The target was a DUF559 domain-containing protein from Micromonosporaceae, and the sequence used may be just one domain of it. The site was mostly loops, with a little helix and strand, and it mixed charged side chains with nonpolar ones.

Target sequence: MLAGLAAAAESGLRGFRAEPIDLLVPEGRTTASARRHLPPGMPGVRVHRTRSLPQEHLQVGRPMRTSTPRSLVDAAGWARGDNEARSIIAAGCQQRIVTPQEIITVVQQLPRARRRALVVETAQYAHGGATALSEIDFVKLCRRHRLPPPDLQEPRKDASGRTRYLDAYWRAWKLHVEVDGAHHMQVRYWEADMSRQNEVWIAGDRILRFSAWQVRHRPKEVADQLRRALMTAGWVPVE

Starting nanobody (VHH): EVQLVESGGGVVQPGGSLRLSCVASRIDVEFRYMAWYRQTPGNQRDWLATITARGRLIYADSVKGRFTVSRDNAKNTVYLQMNSLRPEDTALYYCRDLFQQYWGQGTLVTVSS

Co-folded model of the target and the binder:
């Protein structure tokens, strides 16, 4: 079946050239059967074998391919280098064709996957949502889920050049929420983010981070985490 | 939805030339495997040429040396330059994203004296 970058491209990944075409087959299957379904005029292909191809790693439809999270994890493992692998995982999350949790779940199911730590780390810091998230959208999320209204700040670029979409703060409960768009996955930017988070923690404040994609496409999960954090900090729900 | 619109077909004498165009929407031809096909009445569509994601060019034996596939990424357009046309090249010509099931209406090429 189609796999890696080619499968991810069929599932909506943009900006990567899937050449050669990668195919994935279970161990014990012949490569001839994998090639039989290729269109005429296809250049050479690379065939990979796997010991684990559970049903949830399959995408039904045309072309038959690995699921988007599996395709990205495989593509990262097959990449020429670590920077390409990071770019693949980050792009998948930024373009909102997967969630970071879907990537992490696949990695947990593949104990021998290449670049496991890099993939998990990248997924944890990658954010979806290239579109702007308005203050109204975040306030509506809080109202819809019966959370107290936050103080909001206008997004602007931080010292590392990243654009933040939203900063929110609940003064009564010392809860910071940061909503980020695109995230630079270079080690330098990652270390700066960790140091800043440590300073918030040292000051006795709580911090949550979400991607703009999570706020937009997973609002119930975001609201559930906000609710738990506020309650842990002493907020008493009205109902 | 992906849309592919072919144009540039027409009537031409044997030995003549035409350039076909395929304008794509909702995909970036720069990163895709794009292919040209043709169909005569009562027959299946025949593959002619492919331009790969990295720009490799692959041709069917029947058109190699006479046809050239190319693309213009800024215009999101794929081209088929057809030279030394023969009456047997008379067909309805289609472009396609090689992995997709979409077919456009095609553009008709007629080679006759």
């Amino acid at each position: 079946m189609l796999a890696g970058l080619a499968a991810a491209a069929e599932s909506g990944l943009r900006g990567f050239r899937a050449e050669p075409i990668d195919l994935l087959v279970p161990e014990g299957r012949t490569t001839a059967s994998a090639r039989r379904h290729l269109p005429p005029g296809m250049p050479g292909v690379r065939v990979h074998r796997t010991r684990s191809l559970p049903q949830e790693h399959l995408q039904v439809g045309r072309p038959m391919r690995t699921s988007t999270p599996r395709s990205l994890v495989d593509a990262a493992g097959w990449a020429r280098g670590d920077n390409e692998a990071r770019s693949i995982i980050a792009a998948g999350c930024q373009q909102r064709i997967v969630t970071p949790q879907e990537i992490i779940t696949v990695v947990q199911q593949l104990p021998r996957a290449r670049r496991r730590a890099l993939v998990v780390e990248t997924a944890q810091y990658a954010h979806g949502g290239a579109t702007a998230l308005s203050e109204i959208d975040f306030v509506k999320l809080c109202r819809r889920h019966r959370l107290p209204p936050p103080d909001l700040q206008e997004p602007r670029k931080d010292a590392s050049g990243r654009t933040r979409y939203l900063d929110a703060y609940w003064r009564a409960w010392k809860l910071h929420v940061e909503v980020d768009g695109a995230h630079h996955m270079q080690v330098r930017y990652w270390e700066a983010d960790m140091s800043r988070q440590n300073e918030v923690w040292i000051a006795g404040d709580r911090i949550l981070r979400f991607s703009a994609w999570q706020v937009r496409h997973r609002p119930k999960e975001v609201a559930d985490q906000l609710r738990r954090a506020l309650m842990t900090a002493g907020w008493v729900p009205v109902e | 939805e992906v849309q592919l619109v072919e144009s540039g077909g027409g009537v031409v004498q044997p030995g003549g030339s035409l350039r076909l165009s395929c304008v794509a929407s909702r995909i970036d031809v720069e990163f895709r495997y794009m292919a040209w096909y043709r169909q005569t009445p009562g027959n299946q569509r025949d593959w002619l040429a492919t331009i790969t994601a990295r720009g490799r060019l692959i041709y069917a034996d029947s058109v190699k040396g006479r046809f050239t596939v190319s693309r213009d990424n800024a215009k999101n357009t794929v081209y088929l330059q057809m030279n030394s046309l023969r009456p047997e090249d008379t067909a309805l010509y289609y472009c396609r994203d090689l992995f997709q099931q979409y077919w456009g209406q095609g553009t008709l090429v007629t080679v006759s004296s």

Every structure and every effect on binding here is a computed best guess, and none was measured. Numbering runs sequentially along each chain and follows no antibody scheme. Each variant was built on, and compared with, the best design so far, which I call the template.

The first mutation was Gln101→Ala in CDR3, where the glutamine lay against the target's Arg62. The way I see it, this was a non-event for predicted binding, and the template stayed. Alanine still reached Arg62, so the amide probably added little. Elsewhere, the binder's Phe99 gained contact with the target's Pro63, while its Tyr33 lost hold of the target's Ala18 and Met42.

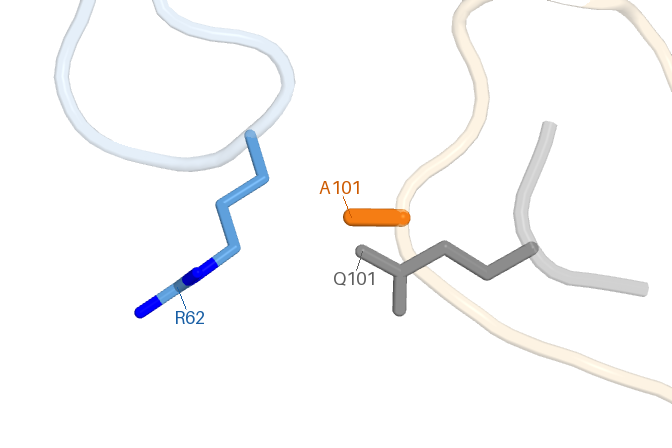
Gln101→Ala beside the target's Arg62, with the old side chain gray, the new one orange and target residues blue. These views use one predicted model apiece and draw its polar contacts as dashes; the text counts only contacts that most of the models share.

Arg32→Asn/Gln101→Trp changed the same CDR3 position along with a CDR1 arginine that formed a salt bridge to the target's Glu10. Taken together, the mutations were predicted to disfavor binding strongly. The binder could no longer be placed reliably. Losing the charge pair and crowding Arg62 were both plausible causes, but this variant could not separate them.

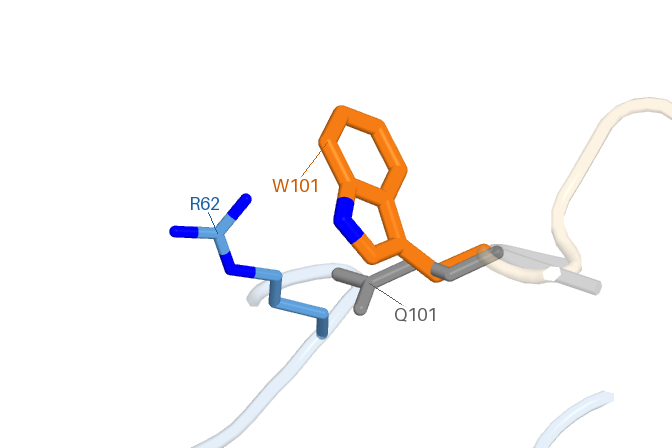
Gln101→Trp near the target's Arg62, with the variant overlaid on the template's pose.

Ala53→Met enlarged a CDR2 residue that sat against the target's Arg17 and hydrogen-bonded to it through the backbone. Carrying this mutation, the binder was expected to bind far worse than the template. No trustworthy pose emerged. My guess is that the backbone had to approach closely here, leaving no room for methionine.

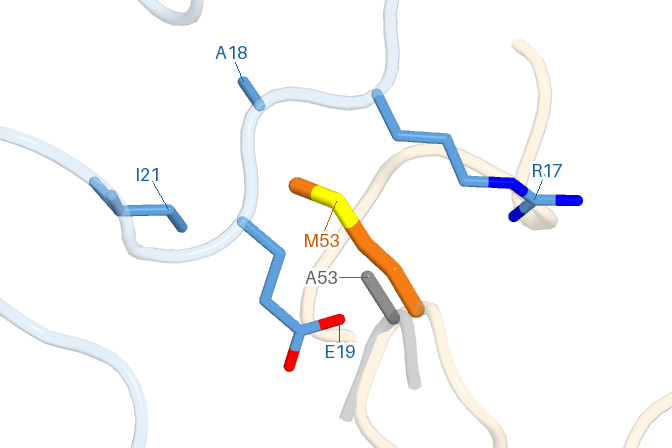
Ala53→Met with the target's Arg17, Ala18, Glu19 and Ile21.

Leu98→Asp replaced a CDR3 leucine resting on the target's Pro39 and Met42. For this variant, the predicted affinity declined, and the binding geometry became uncertain. A carboxylate is costly to pull out of water, and these nonpolar neighbors presumably offered nothing in return.

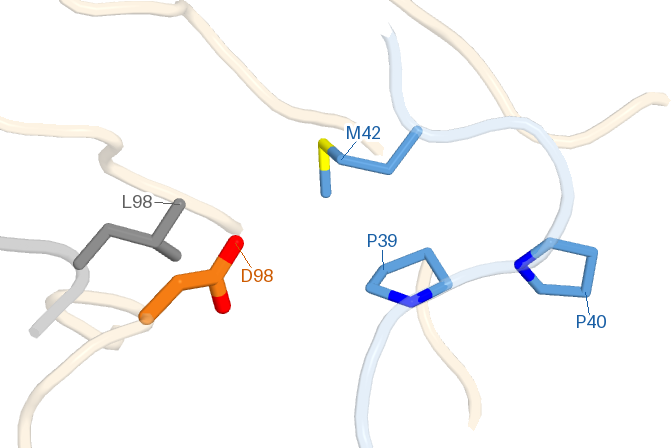
Leu98→Asp with the target's Pro39, Pro40 and Met42.

Next came Arg26→Ala/Arg54→Lys. In CDR1, Arg26 only grazed the target's Arg14, while Arg54 in CDR2 lay along the target's Arg17 and Glu19, with backbone-mediated hydrogen bonds to the latter. As I read the prediction, binding hardly changed, and neither mutation was kept. Ala26 still brushed Arg14, and Lys54 preserved the Glu19 contacts, though not the packing on Arg17. Another long, positive side chain seemed an adequate substitute.

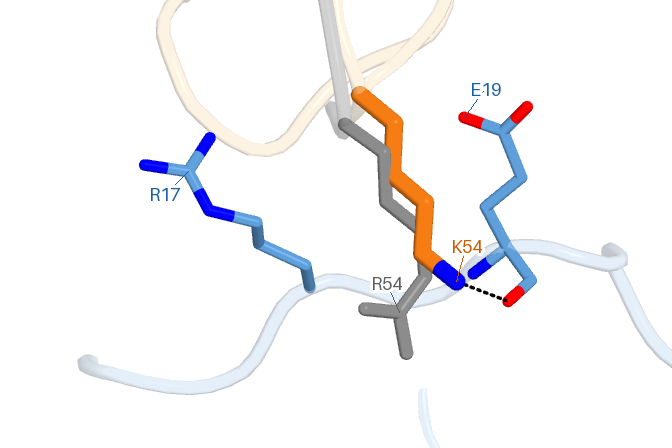
Arg54→Lys with the target's Arg17 and Glu19.

Phe31→Asp/Arg54→Phe altered that CDR2 arginine and a CDR1 ring that covered the target's Gly15 and Arg17. As a pair, they heavily disfavored modelled binding. With no dependable pose, I could only suspect that aspartate gave up useful packing, that a rigid ring fitted poorly beside Glu19, or both.

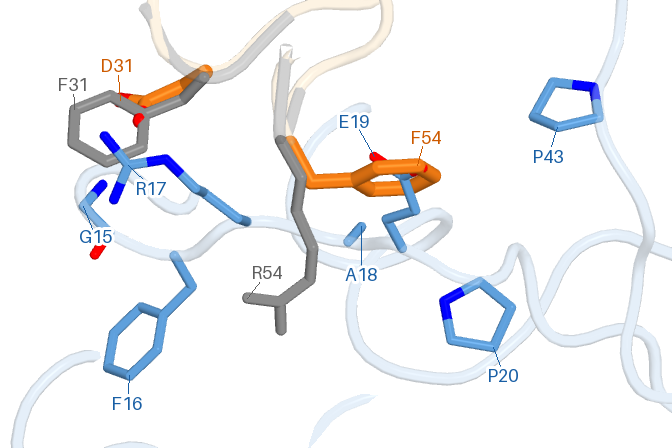
Phe31→Asp/Arg54→Phe overlaid on the template's pose, with target residues including Gly15, Arg17 and Glu19.

Arg32→Asn/Tyr33→Val changed neighbors in CDR1. The arginine paired with the target's Glu10, and the tyrosine hydrogen-bonded to the target's Ala18 backbone while touching Glu19, Ile21 and Met42. With both mutations, the binder was predicted to bind far worse than the template, and its placement was unresolved. Suspicion fell on the lost salt bridge again, although valine could have contributed.

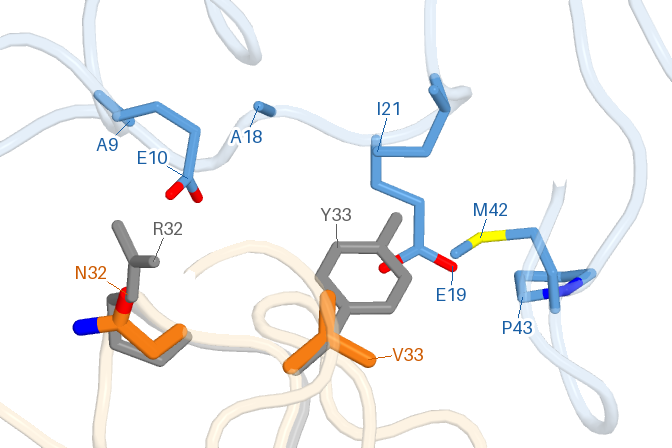
Arg32→Asn/Tyr33→Val overlaid on the template's pose, with target residues including Glu10, Ala18, Ile21 and Met42.

Tyr33→Thr changed only that tyrosine, with its reach from the target's Ala18 to Met42. Here the computed affinity improved, and the variant became the template. Threonine touched just the target's Pro43, while the binder's Ile58 and Leu98 lost contact with Pro43 and Pro39, respectively. The contacts did not explain the gain. Still, threonine resembles valine in shape, so shrinking this position was probably not the main trouble in the previous variant.

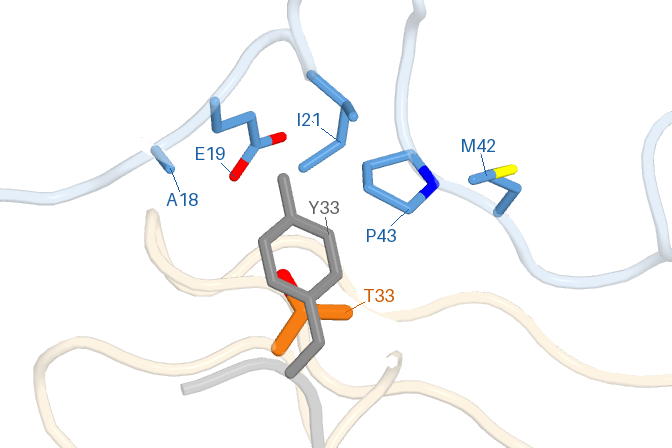
Tyr33→Thr with the target's Ala18, Glu19, Ile21, Met42 and Pro43.

Phe31→Tyr added a hydroxyl to the CDR1 ring, which now lay over the target's Gly15, Phe16 and Arg17. To my eye, predicted binding was about the same, and phenylalanine stayed. Tyrosine touched the same residues, suggesting that the ring did the work and the hydroxyl was merely tolerated.

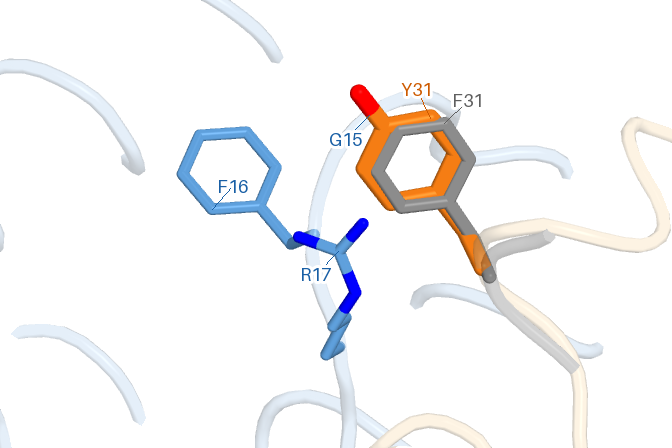
Phe31→Tyr with the target's Gly15, Phe16 and Arg17.

Arg32→Asn/Arg54→His replaced two arginines. In this template, Arg32 held the target's Ala9 backbone as well as Glu10, and Arg54 engaged the target's Glu19 while sitting near the like-charged Arg80. In combination, the mutations appeared to disfavor predicted binding. His54 kept the Glu19 hydrogen bonds and leaned on Arg17, but Asn32 only skimmed Ala9 and Ala18. The binder's Ala53 and Phe99 also lost packing on Arg17 and Glu10, respectively. The missing salt bridge looked the likelier cause, though it was not isolated.

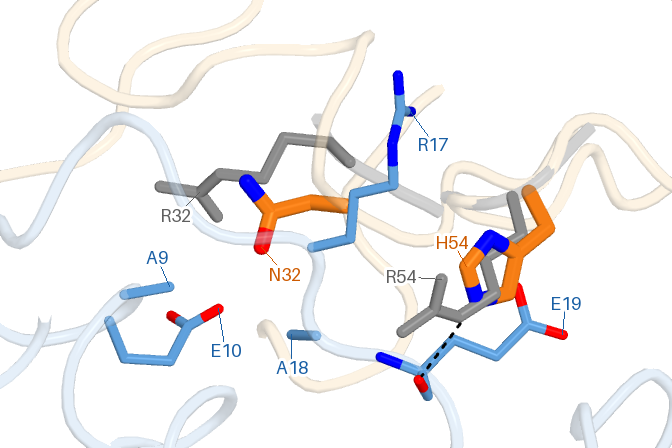
Arg32→Asn/Arg54→His with the target's Ala9, Glu10, Arg17, Ala18 and Glu19.

Arg56→Thr/Tyr102→Phe involved a CDR2 arginine that scarcely reached the target's Glu19 and a CDR3 tyrosine with no consistent target contact. Carrying both, the binder was expected to bind better than the template, and it took over that role. Thr56 hydrogen-bonded to Glu19, while Phe102 still had no steady partner. The binder's Asp28 and Phe31 picked up the target's Arg14, though some other contacts went, including Thr33's with Pro43. A short hydroxyl side chain may have engaged Glu19 more readily than a flexible arginine, but I could not exclude an indirect effect of Phe102.

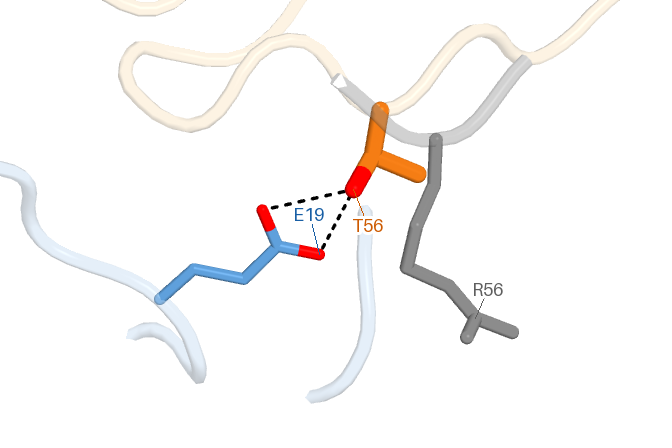
Arg56→Thr beside the target's Glu19.

Glu30→Asp/Phe99→Ala shortened a CDR1 glutamate salt-bridged to the target's Arg17 and a CDR3 side chain nestled among the target's Leu2, Glu10, Ile21, Met42 and Pro63. For this variant, the modelled affinity fell sharply, and no convincing complex formed. Alanine probably left that largely nonpolar pocket empty, and aspartate may also have fallen short of Arg17.

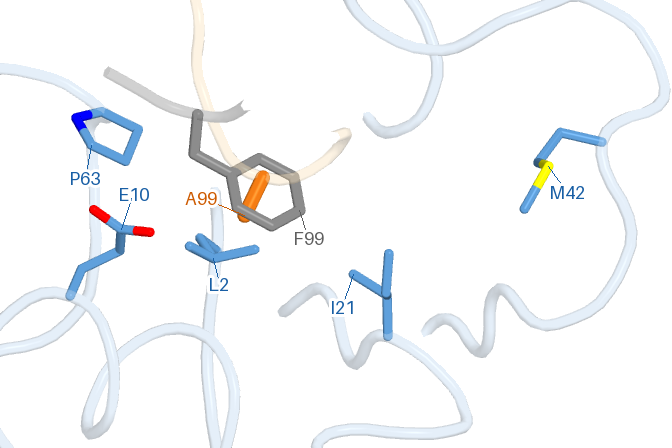
Phe99→Ala with the target's Leu2, Glu10, Ile21, Met42 and Pro63.

Leu98→Gly/Phe99→Ile changed the same ring and the adjacent leucine, which rested on the target's Met42. The way I see it, this was a large loss for predicted binding. The pose shifted, Gly98 made only glancing contacts, and Ile99 reached Ala6, Glu10 and Ile21 but not Leu2, Met42 or Pro63. The binder's Glu30 also let go of Arg17. Staying hydrophobic at position 99 was apparently not enough, at least beside a flexible glycine.

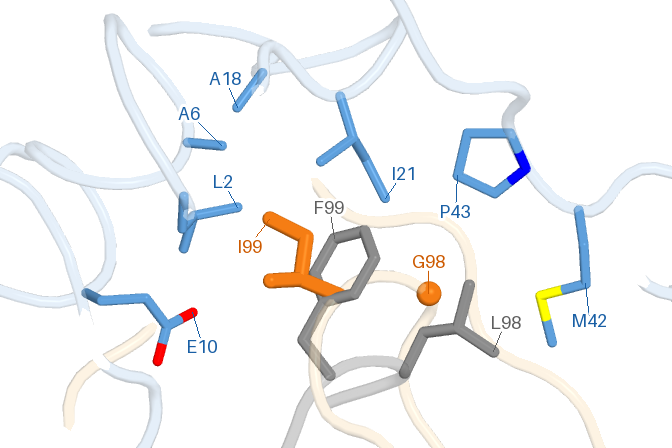
Leu98→Gly/Phe99→Ile with target residues including Leu2, Ala6, Glu10, Ile21 and Met42.

Phe31→Asp/Phe99→Thr exchanged two rings for small polar groups. The first covered the target's Arg14, Gly15 and Arg17, and the second occupied the pocket by Ile21 and Met42. Taken together, they strongly disfavored computed binding and left no reliable pose. I suspect lost aromatic packing at either site or both, which an acid near the target's arginines evidently did not offset.

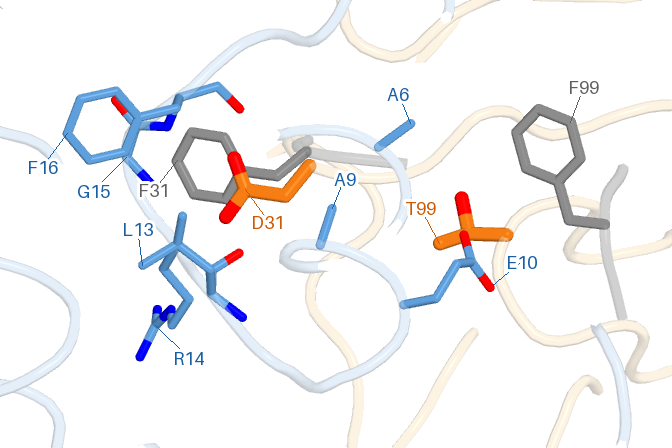
Phe31→Asp/Phe99→Thr overlaid on the template's pose, with target residues including Ala6, Glu10, Arg14 and Gly15.

Arg32→Tyr replaced the CDR1 arginine that lay against the target's Ala9 and Glu10, hydrogen-bonding to the backbone of one and pairing with the charge of the other. With this mutation alone, the binder was predicted to bind far worse than the template. Tyrosine kept the Ala9 hydrogen bond but lost the packing and the salt bridge. Nearby, the binder's Asp28 lost packing on Arg14, and its Glu30 lost a backbone hydrogen bond to Arg17. This pointed to a need for arginine's charge and reach, consistent with every Asn32 variant.

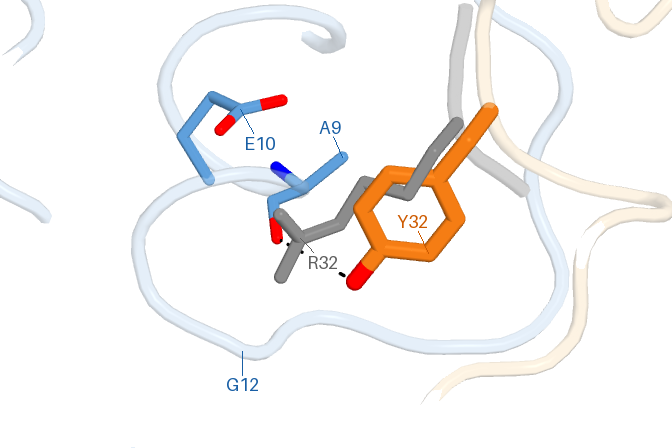
Arg32→Tyr with the target's Ala9, Glu10 and Gly12.

The best design overall carried Tyr33→Thr/Arg56→Thr/Tyr102→Phe. It was predicted to bind far better than the starting nanobody, and its interface was modelled with confidence.

Final sequence: EVQLVESGGGVVQPGGSLRLSCVASRIDVEFRTMAWYRQTPGNQRDWLATITARGTLIYADSVKGRFTVSRDNAKNTVYLQMNSLRPEDTALYYCRDLFQQFWGQGTLVTVSS

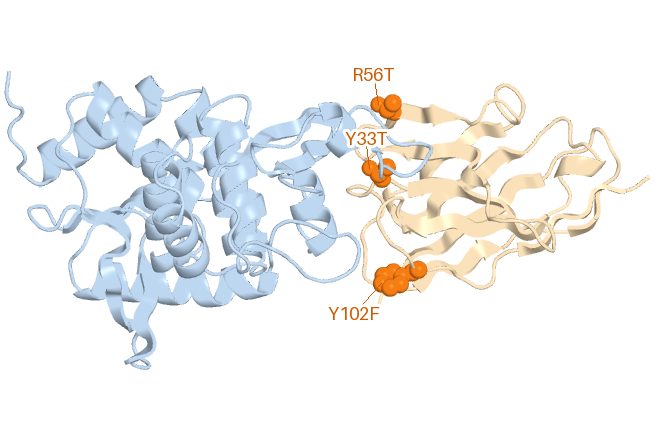
The whole final complex, with the target pale blue, the binder pale orange and side chains that differ from the start as orange spheres.

For this target, the predictions favored a binder with arginine at position 32, facing the target's Glu10, and nonpolar bulk in CDR3, with Leu98 on Met42 and Phe99 in the adjoining pocket. Along the target's loop from Arg14 to Arg17, they favored a small residue at binder position 53 and accepted either phenylalanine or tyrosine at 31, with Glu30 supplying a salt bridge. The case for needing Glu30, Phe99 and a ring at 31 rested on paired mutations, so it was less certain.

Around the target's Glu19, the favored design used short hydrogen-bonding side chains, Thr52 and Thr56, with either arginine or lysine acceptable at 54. Threonine was preferred to tyrosine at 33, and positions 26 and 101 tolerated alanine. Going by these predictions, I would avoid removing the positive charge at 32, adding bulk at 53, putting an acid at 98, or trading the rings at 31 and 99 for small or polar side chains.